# Substitutions in an antibody Fv directed at a DUF6894 protein

The target is a DUF6894 domain-containing protein from Methylorubrum.

Target sequence: MPRYFFDVEDGDRTVDEVGMELEGPRAAAVEAMKTLLEIGRFEVVIKDERRLTGVVRDESGKSVYRTEMAIEADWIINDGQARVPA

Starting Fv, numbered sequentially along each chain: VH: QVQLVQSGAEVKKPGSSVKVSCKASGGTFSFFYVGWVRQAPGQGLEWVGSVFPAKGTANYARKFQGRVTITADKSSNIAYMELTSLRFEDTAVYYCARGYQPVEKRKKGNYPGFFEVWGQGTTVTVSS VL: QSALTQPPSASGSPGQSVTISCTGTYNDIGKTDSVSWYQQHAGKVPKLMIFEVNLRPSGVPDRFSGSKSGNTASLTVSGLQAEDEADYYCSSDDTSLNAVVFGGGTKLTVL

Computed backbone of the complex, before any changes:
Amino acid sequence: MPRYFFDVEDGDRTVDEVGMELEGPRAAAVEAMKTLLEIGRFEVVIKDERRLTGVVRDESGKSVYRTEMAIEADWIINDGQARVPA
Amino acid sequence: QVQLVQSGAEVKKPGSSVKVSCKASGGTFSFFYVGWVRQAPGQGLEWVGSVFPAKGTANYARKFQGRVTITADKSSNIAYMELTSLRFEDTAVYYCARGYQPVEKRKKGNYPGFFEVWGQGTTVTVSS
Amino acid sequence: QSALTQPPSASGSPGQSVTISCTGTYNDIGKTDSVSWYQQHAGKVPKLMIFEVNLRPSGVPDRFSGSKSGNTASLTVSGLQAEDEADYYCSSDDTSLNAVVFGGGTKLTVL
Repeated sequence: MPRYFFDVEDGDRTVDEVGMELEGPRAAAVEAMKTLLEIGRFEVVIKDERRLTGVVRDESGKSVYRTEMAIEADWIINDGQARVPA
Repeated sequence: QVQLVQSGAEVKKPGSSVKVSCKASGGTFSFFYVGWVRQAPGQGLEWVGSVFPAKGTANYARKFQGRVTITADKSSNIAYMELTSLRFEDTAVYYCARGYQPVEKRKKGNYPGFFEVWGQGTTVTVSS
Repeated sequence: QSALTQPPSASGSPGQSVTISCTGTYNDIGKTDSVSWYQQHAGKVPKLMIFEVNLRPSGVPDRFSGSKSGNTASLTVSGLQAEDEADYYCSSDDTSLNAVVFGGGTKLTVL
């Protein structure tokens, strides 16, 4: 089976040095999306930064798929409210 | 739902080795840590070590260095802990756990910040 | 010998609040925001209750809260219920040991 490598970026980059044997590029894309969703479950609550980028590389080192997860959220501050909740 | 299922109980003699497996289903080890935490009878939790499968590197508590090897296979979603030169005091329940370290903190050390998902535990008994 | 110091026991009556302390050093609790808390009922596996000092995983009631000040982290259980009776362990990263460390555990009794 071909081997694919998943890198994750969120300002800093985590490089996948080991990779994973998968049937093809569609399977690798699905795994990348699943990984971003699992990581995002924690990153969304740990900090306000809500943009994660995943890149799939093949065995030649070529990038073959890119996916991005972004969540935008803001407090709605009405007239008469003094501040954002702590 | 991520689940971790460990291999069955082991009875070992002093000086021998044990290898415990931990298989994940419903999720992945990619960009998560697999840690091993043990609990001796009537005692607290003790970290043995962890591996980060994306880099294939492991980190061990100092008291276990030289006797423990922790590995993971991302393709099969199976992690292993092997502990050698077993002693009576190694008698414990050994838990595998999937842990996470926020991206911004990973440069501080090669270990998780917390363990969200725990296996059922593997009892290792060392007796003669 | 645990790296983090917890009281061996704590108790409260139903509906009260109980706070369990976890004291370490600058290199584990003071320096990092990596404190987590685990609940373990007798004969059961540990369960994550708090991570990153004060965050709750999905499914953990908001009557469980975490904080830290200096080298001491705290778990507060408000509105105490019978099912809260368990052992509680704190954990943190120790950057000087390059390791994960645990507290010795606190047995919480609901009176």

Every structure and outcome here is a computed prediction, and none has been measured.

## Trial 1. Heavy-chain R98S

The starting design is the first reference. R98S replaces heavy-chain Arg98 in CDR-H3, which forms a salt bridge with target Glu38 while lying near the like-charged Arg41. Once the variant is adopted, the binder is predicted to bind far more loosely, and the reference stays. No reliable bound structure emerges. The attraction to Glu38 probably outweighs any repulsion from Arg41.

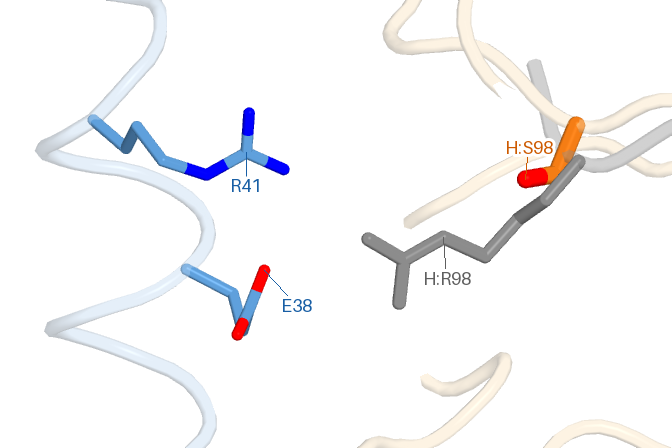
Heavy-chain R98S near target Glu38 and Arg41, with the old side chain gray, the new one orange and target residues blue. Here and below, any dashes link polar atoms that lie close in one sampled model; a bond that most other predictions lack is treated as absent in the text.

## Trial 2. Heavy-chain R98I/F114L

R98I/F114L replaces the same arginine along with heavy-chain Phe114, a CDR-H3 residue resting against target Phe42. The variant shows reduced predicted binding and is dropped. Ile98 only grazes Phe42, while Leu114 meets target Val44 instead. Losing the Glu38 salt bridge again is a plausible cause, though the lost aromatic contact may contribute.

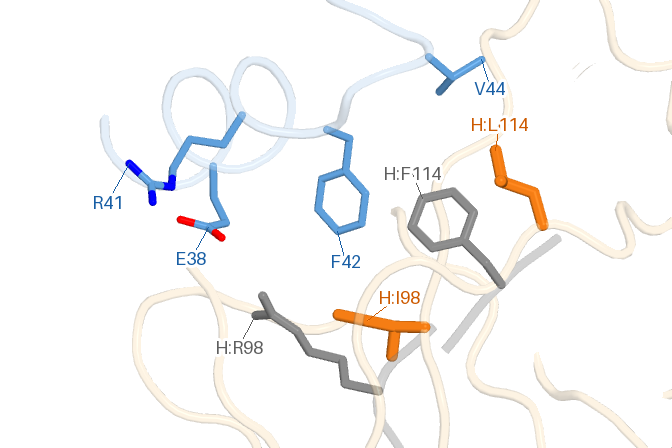
Heavy-chain R98I/F114L with target Glu38, Arg41, Phe42 and Val44.

## Trial 3. Heavy-chain A54S

A54S alters heavy-chain Ala54 in CDR-H2, whose backbone hydrogen-bonds to that of target Glu17 and Val18. Put simply, the model has this binder sticking more tightly, and it becomes the reference. Ser54 keeps the backbone pairing and adds contact with target Asp16, although heavy-chain Lys55 loses its salt bridge to Glu17. A small polar side chain may suit this acidic loop better than a methyl group.

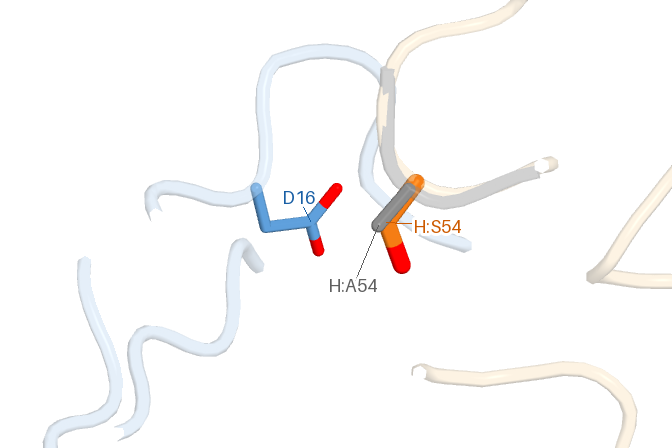
Heavy-chain A54S beside target Asp16.

## Trial 4. Light-chain L55Y

Light-chain Leu55 in CDR-L2 lies against Val45 and Ile46 of a target helix. L55Y is expected to leave affinity essentially intact and is not carried forward. Tyr55 preserves that packing and hydrogen-bonds to the backbone of Ile46. The new bond may gain little because it merely replaces bonds to water.

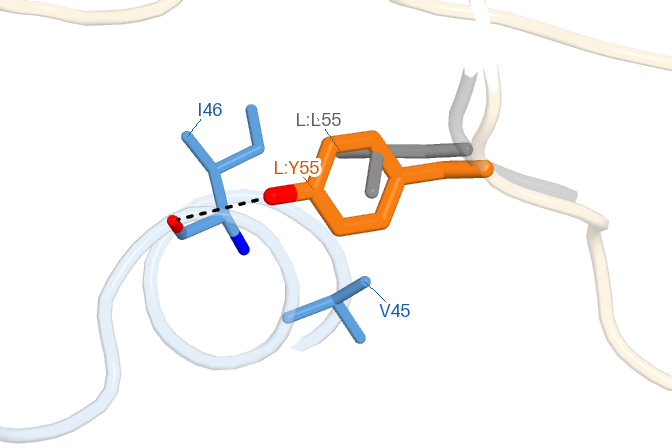
Light-chain L55Y against target Val45 and Ile46.

## Trial 5. Heavy-chain N110Y

N110Y changes heavy-chain Asn110, a CDR-H3 residue with no persistent target contact. With this substitution, the binder is predicted to bind more loosely, so the reference stands. Tyr110 makes no lasting contact either, while heavy-chain Phe52 and Lys74 lose their packing with target Thr14 and Gly19, respectively. The effect may be indirect, through loop shape, but the contacts do not establish this.

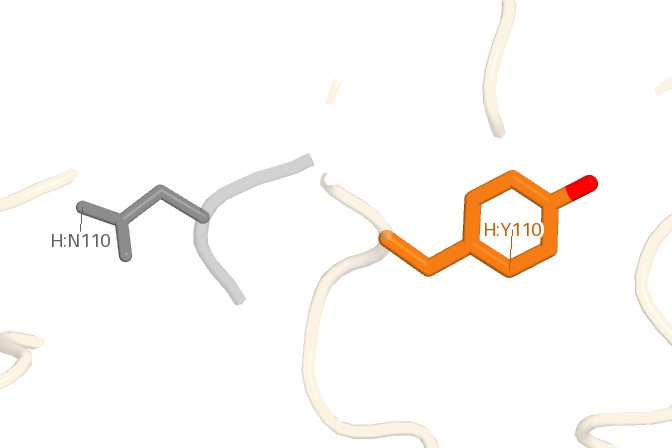
Heavy-chain N110Y, with the old binder laid onto the new pose and no target residue near enough to draw.

## Trial 6. Heavy-chain P102G

P102G removes the ring of heavy-chain Pro102, which sits in CDR-H3 against target Ile46. The variant shows roughly unchanged predicted binding and is set aside. Gly102 only brushes target Glu43, and the backbone of heavy-chain Thr28 gains a hydrogen bond to target Glu38. The proline contact seems dispensable, or its loss is offset.

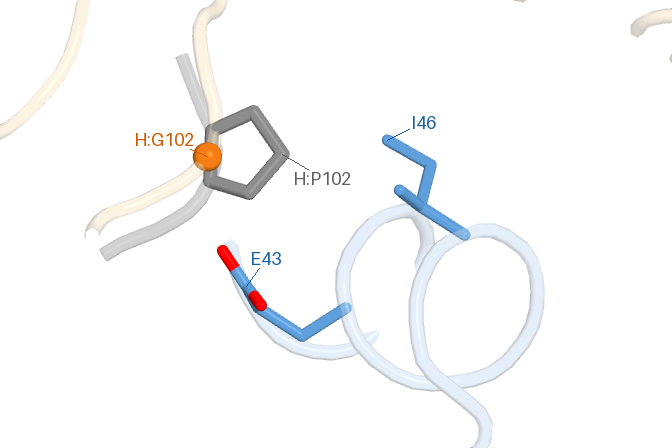
Heavy-chain P102G near target Glu43 and Ile46.

## Trial 7. Heavy-chain F32R/R106L

F32R/R106L replaces heavy-chain Phe32 in CDR-H1, nestled against target Glu38, Ile39 and Phe42, and heavy-chain Arg106 in CDR-H3, hydrogen-bonded to target Thr14. In short, the pair is predicted to make the binder stick far less tightly, and neither is kept. The complex cannot be modelled with confidence. A charge on a largely hydrophobic patch could be responsible, as could the lost hydrogen bond.

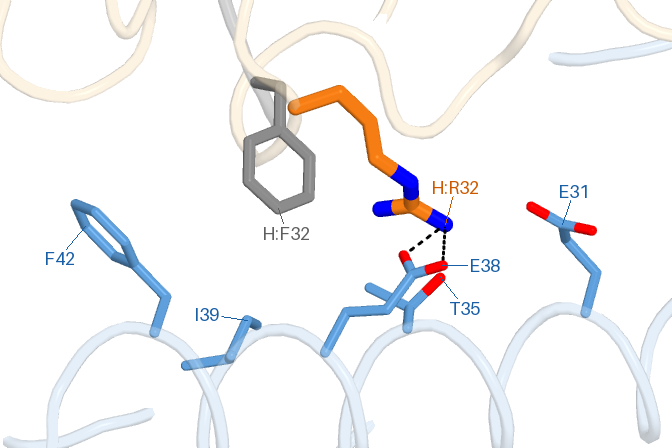
Heavy-chain F32R with target Glu38, Ile39, Phe42 and nearby residues.

## Trial 8. Heavy-chain G56S

Heavy-chain Gly56 in CDR-H2 makes only glancing contact with target Val18. G56S is expected to leave affinity about where it is, and the reference is retained. Ser56 is just as peripheral. Heavy-chain Lys55 regains its salt bridge with target Glu17, which suggests that this ion pair contributes little.

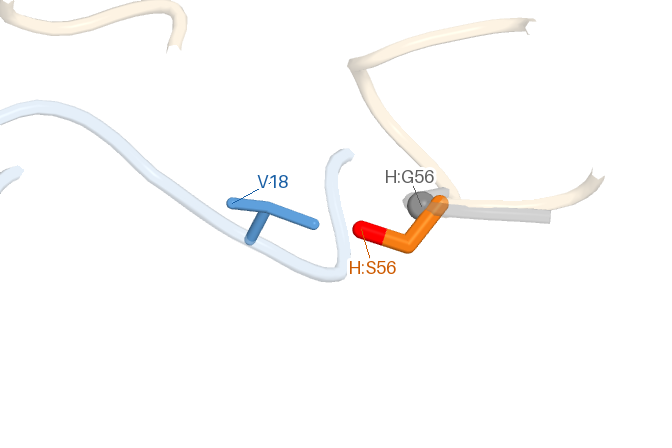
Heavy-chain G56S near target Val18.

## Trial 9. Heavy-chain S30N

S30N lengthens heavy-chain Ser30 in CDR-H1, which lightly touches target Phe6, Met20 and Thr35. Once it is in place, the binder is predicted to bind more tightly, and the reference now carries S30N/A54S. Asn30 fits against Phe6 and Thr35 and hydrogen-bonds to the latter, while heavy-chain Thr28 engages target Glu38. The amide probably supplies both the reach and the polarity this site favors.

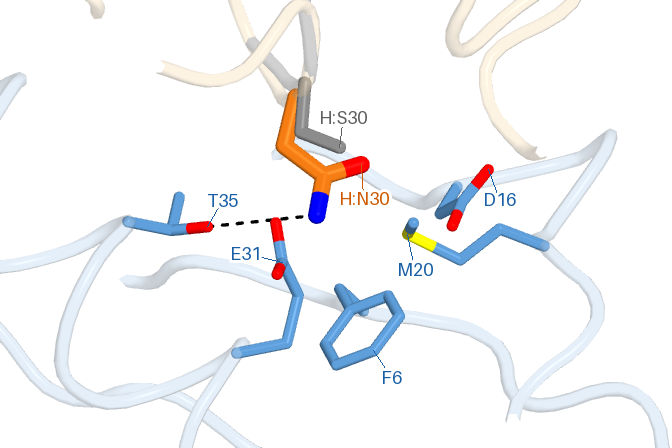
Heavy-chain S30N among target Phe6, Met20, Thr35 and their neighbors.

## Trial 10. Heavy-chain F32D

F32D changes only heavy-chain Phe32, the ring lying against target Glu38, Ile39 and Phe42. The variant shows sharply reduced predicted binding and is discarded. Its placement on the target is uncertain. Aspartate would sacrifice the nonpolar packing and put negative charge near Glu38. Together with trial 7, this suggests a need for hydrophobic bulk, although only here is position 32 tested alone.

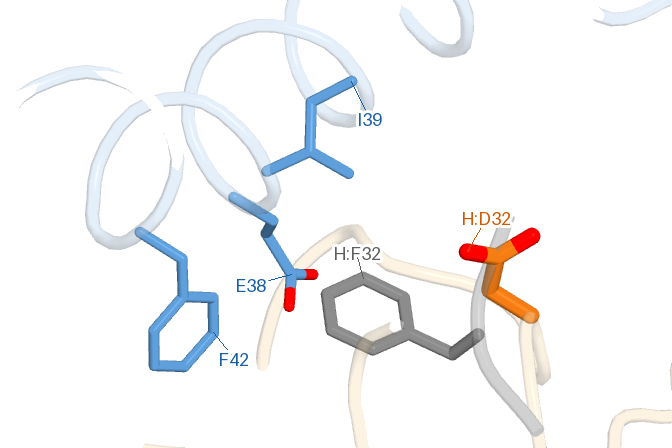
Heavy-chain F32D laid onto the earlier design's pose, with target Glu38, Ile39 and Phe42.

## Trial 11. Heavy-chain E116R/light-chain L55G

E116R/L55G replaces heavy-chain Glu116, which pairs with target Arg41 and contacts Phe42 from CDR-H3, and light-chain Leu55, which covers target Val45 and Ile46. Put simply, the binder is predicted to stick much less tightly, and the reference holds. No dependable binding mode is found. Arg116 would face a like charge, and glycine would lose the packing that leucine and tyrosine both provide. Either or both may account for the result.

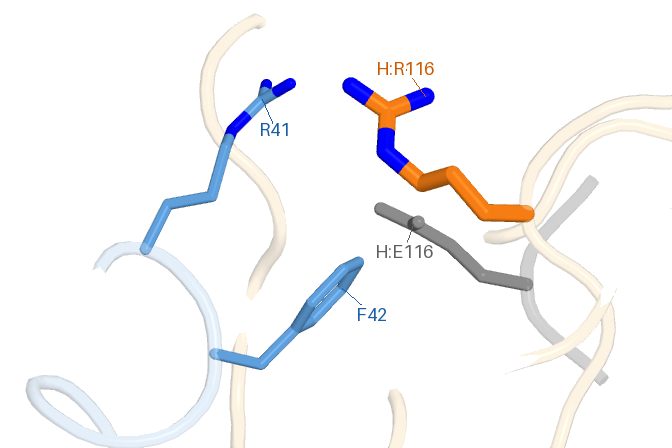
Heavy-chain E116R with target Arg41 and Phe42.

## Trial 12. Heavy-chain N30L/Y100N

N30L/Y100N replaces heavy-chain Asn30, with its contacts to target Phe6 and Thr35, and heavy-chain Tyr100 in CDR-H3. The tyrosine spans target Ile39, Phe42 and Glu43 and hydrogen-bonds to Glu43. The pair is expected to lower affinity greatly and is not adopted. The model offers no trustworthy complex. Leucine cannot reproduce the amide's hydrogen bond to Thr35, and asparagine is probably too small to replace the ring, but their effects cannot be separated.

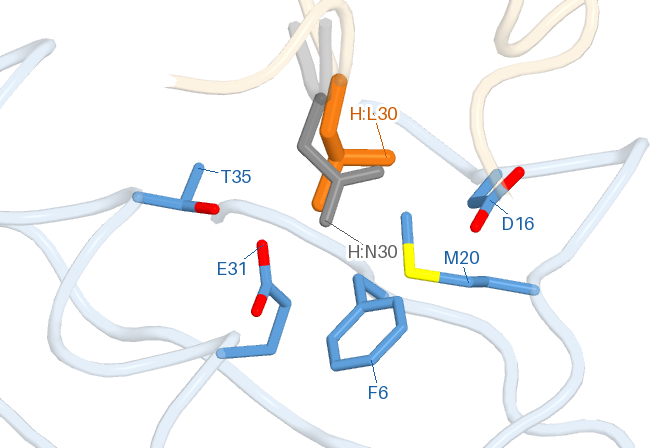
Heavy-chain N30L with target Phe6, Thr35 and surrounding residues.

## Trial 13. Heavy-chain G27K/F52W

G27K/F52W enlarges heavy-chain Gly27 in CDR-H1, which skims target Glu38, and heavy-chain Phe52 in CDR-H2, which rests on target Thr14. With both in place, the binder is predicted to bind far more loosely, leaving the reference unchanged. Neither new residue holds a stable contact, and heavy-chain Thr28 loses its hydrogen bonds to target Glu31 and Glu38. Added bulk at either position may displace the loops.

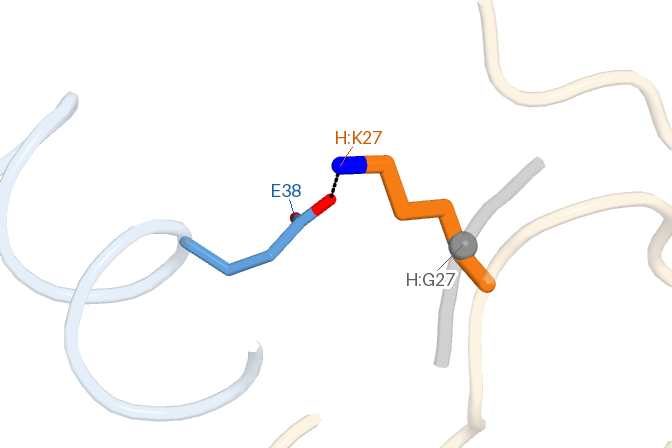
Heavy-chain G27K near target Glu38.

## Trial 14. Heavy-chain P53T/V103K

P53T/V103K changes heavy-chain Pro53 in CDR-H2, which brushes target Val18, and heavy-chain Val103 in CDR-H3. The valine contacts target Asp10 and Glu43, and its backbone hydrogen-bonds to Glu43. The variant shows improved predicted binding and becomes the reference.

Lys103 keeps those interactions, hydrogen-bonds to the backbone of Asp10 and forms a salt bridge with target Glu49. Heavy-chain Arg106 also pairs with Glu43, while Thr53 remains marginal. A long, positive side chain plausibly suits this acidic cluster, but neither substitution is tested alone.

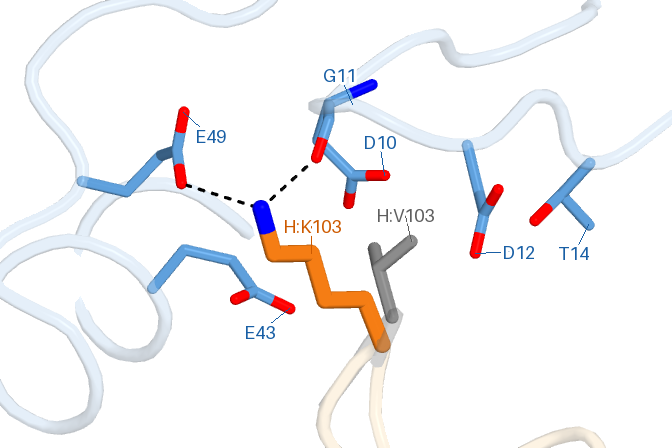
Heavy-chain V103K among target Asp10, Glu43, Glu49 and nearby residues.

## Trial 15. Heavy-chain F31D/E104A

F31D/E104A replaces heavy-chain Phe31 in CDR-H1, seated against target Val8, Thr14 and Ile39, and heavy-chain Glu104 in CDR-H3, now only just reaching target Lys47. The pair is expected to lower affinity steeply, and the reference stays. The bound arrangement is unresolved. Exchanging a well-packed ring for a carboxylate seems the likelier cause, though E104A cannot be excluded.

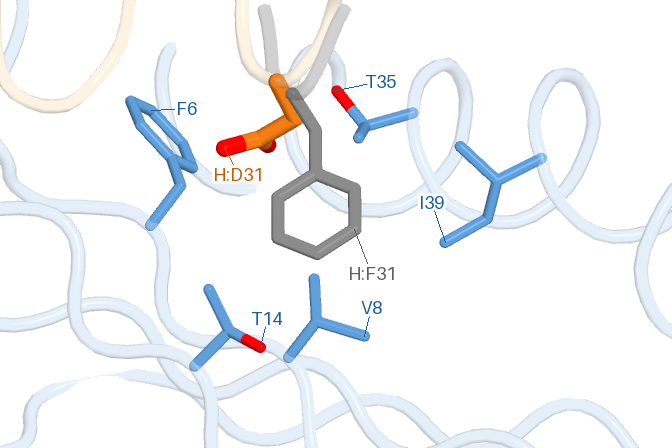
Heavy-chain F31D laid onto the earlier design's pose, with target Val8, Thr14, Ile39 and their neighbors.

## The resulting design

The best design carries heavy-chain S30N/P53T/A54S/V103K and the original light chain. It has a confidently modelled interface and is predicted to bind far better than the start.

Final sequence: VH: QVQLVQSGAEVKKPGSSVKVSCKASGGTFNFFYVGWVRQAPGQGLEWVGSVFTSKGTANYARKFQGRVTITADKSSNIAYMELTSLRFEDTAVYYCARGYQPKEKRKKGNYPGFFEVWGQGTTVTVSS VL: QSALTQPPSASGSPGQSVTISCTGTYNDIGKTDSVSWYQQHAGKVPKLMIFEVNLRPSGVPDRFSGSKSGNTASLTVSGLQAEDEADYYCSSDDTSLNAVVFGGGTKLTVL

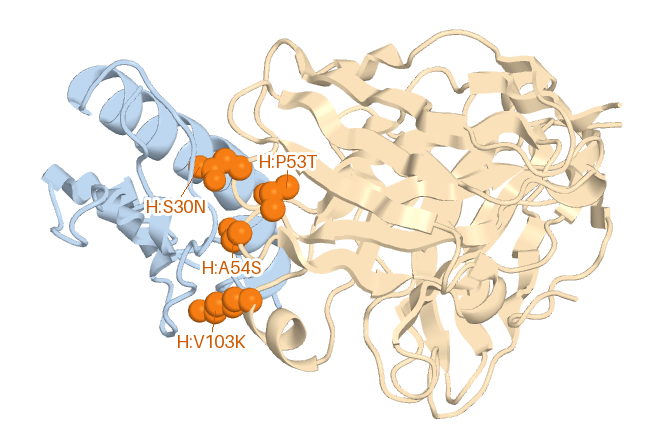
The final complex, with the target pale blue, the binder pale orange and side chains that differ from the start as orange spheres.

## What the predictions favor

The predictions favor aromatic residues at heavy-chain 31, 32, 100 and 114, covering the target surface around Val8, Ile39 and Phe42. Phe32 has the most direct support, since the others change only in pairs. Light-chain 55 accepts leucine or tyrosine over target Val45 and Ile46.

Around this core, they favor complementary charges: heavy-chain Arg98 opposite target Glu38 and, less certainly, heavy-chain Glu116 opposite Arg41 and heavy-chain Lys103 and Arg106 beside Asp10, Glu43 and Glu49. Compact polar residues suit heavy-chain 30, where asparagine reaches target Thr35, and heavy-chain 54, where serine meets target Asp16.

The changes to avoid are charges in place of the CDR-H1 rings, removal of Arg98 and tyrosine at heavy-chain 110. Variants that reverse the charge at heavy-chain 116, shrink heavy-chain 100 or light-chain 55, or enlarge heavy-chain 27 and 52 also fare poorly, although each involves paired substitutions.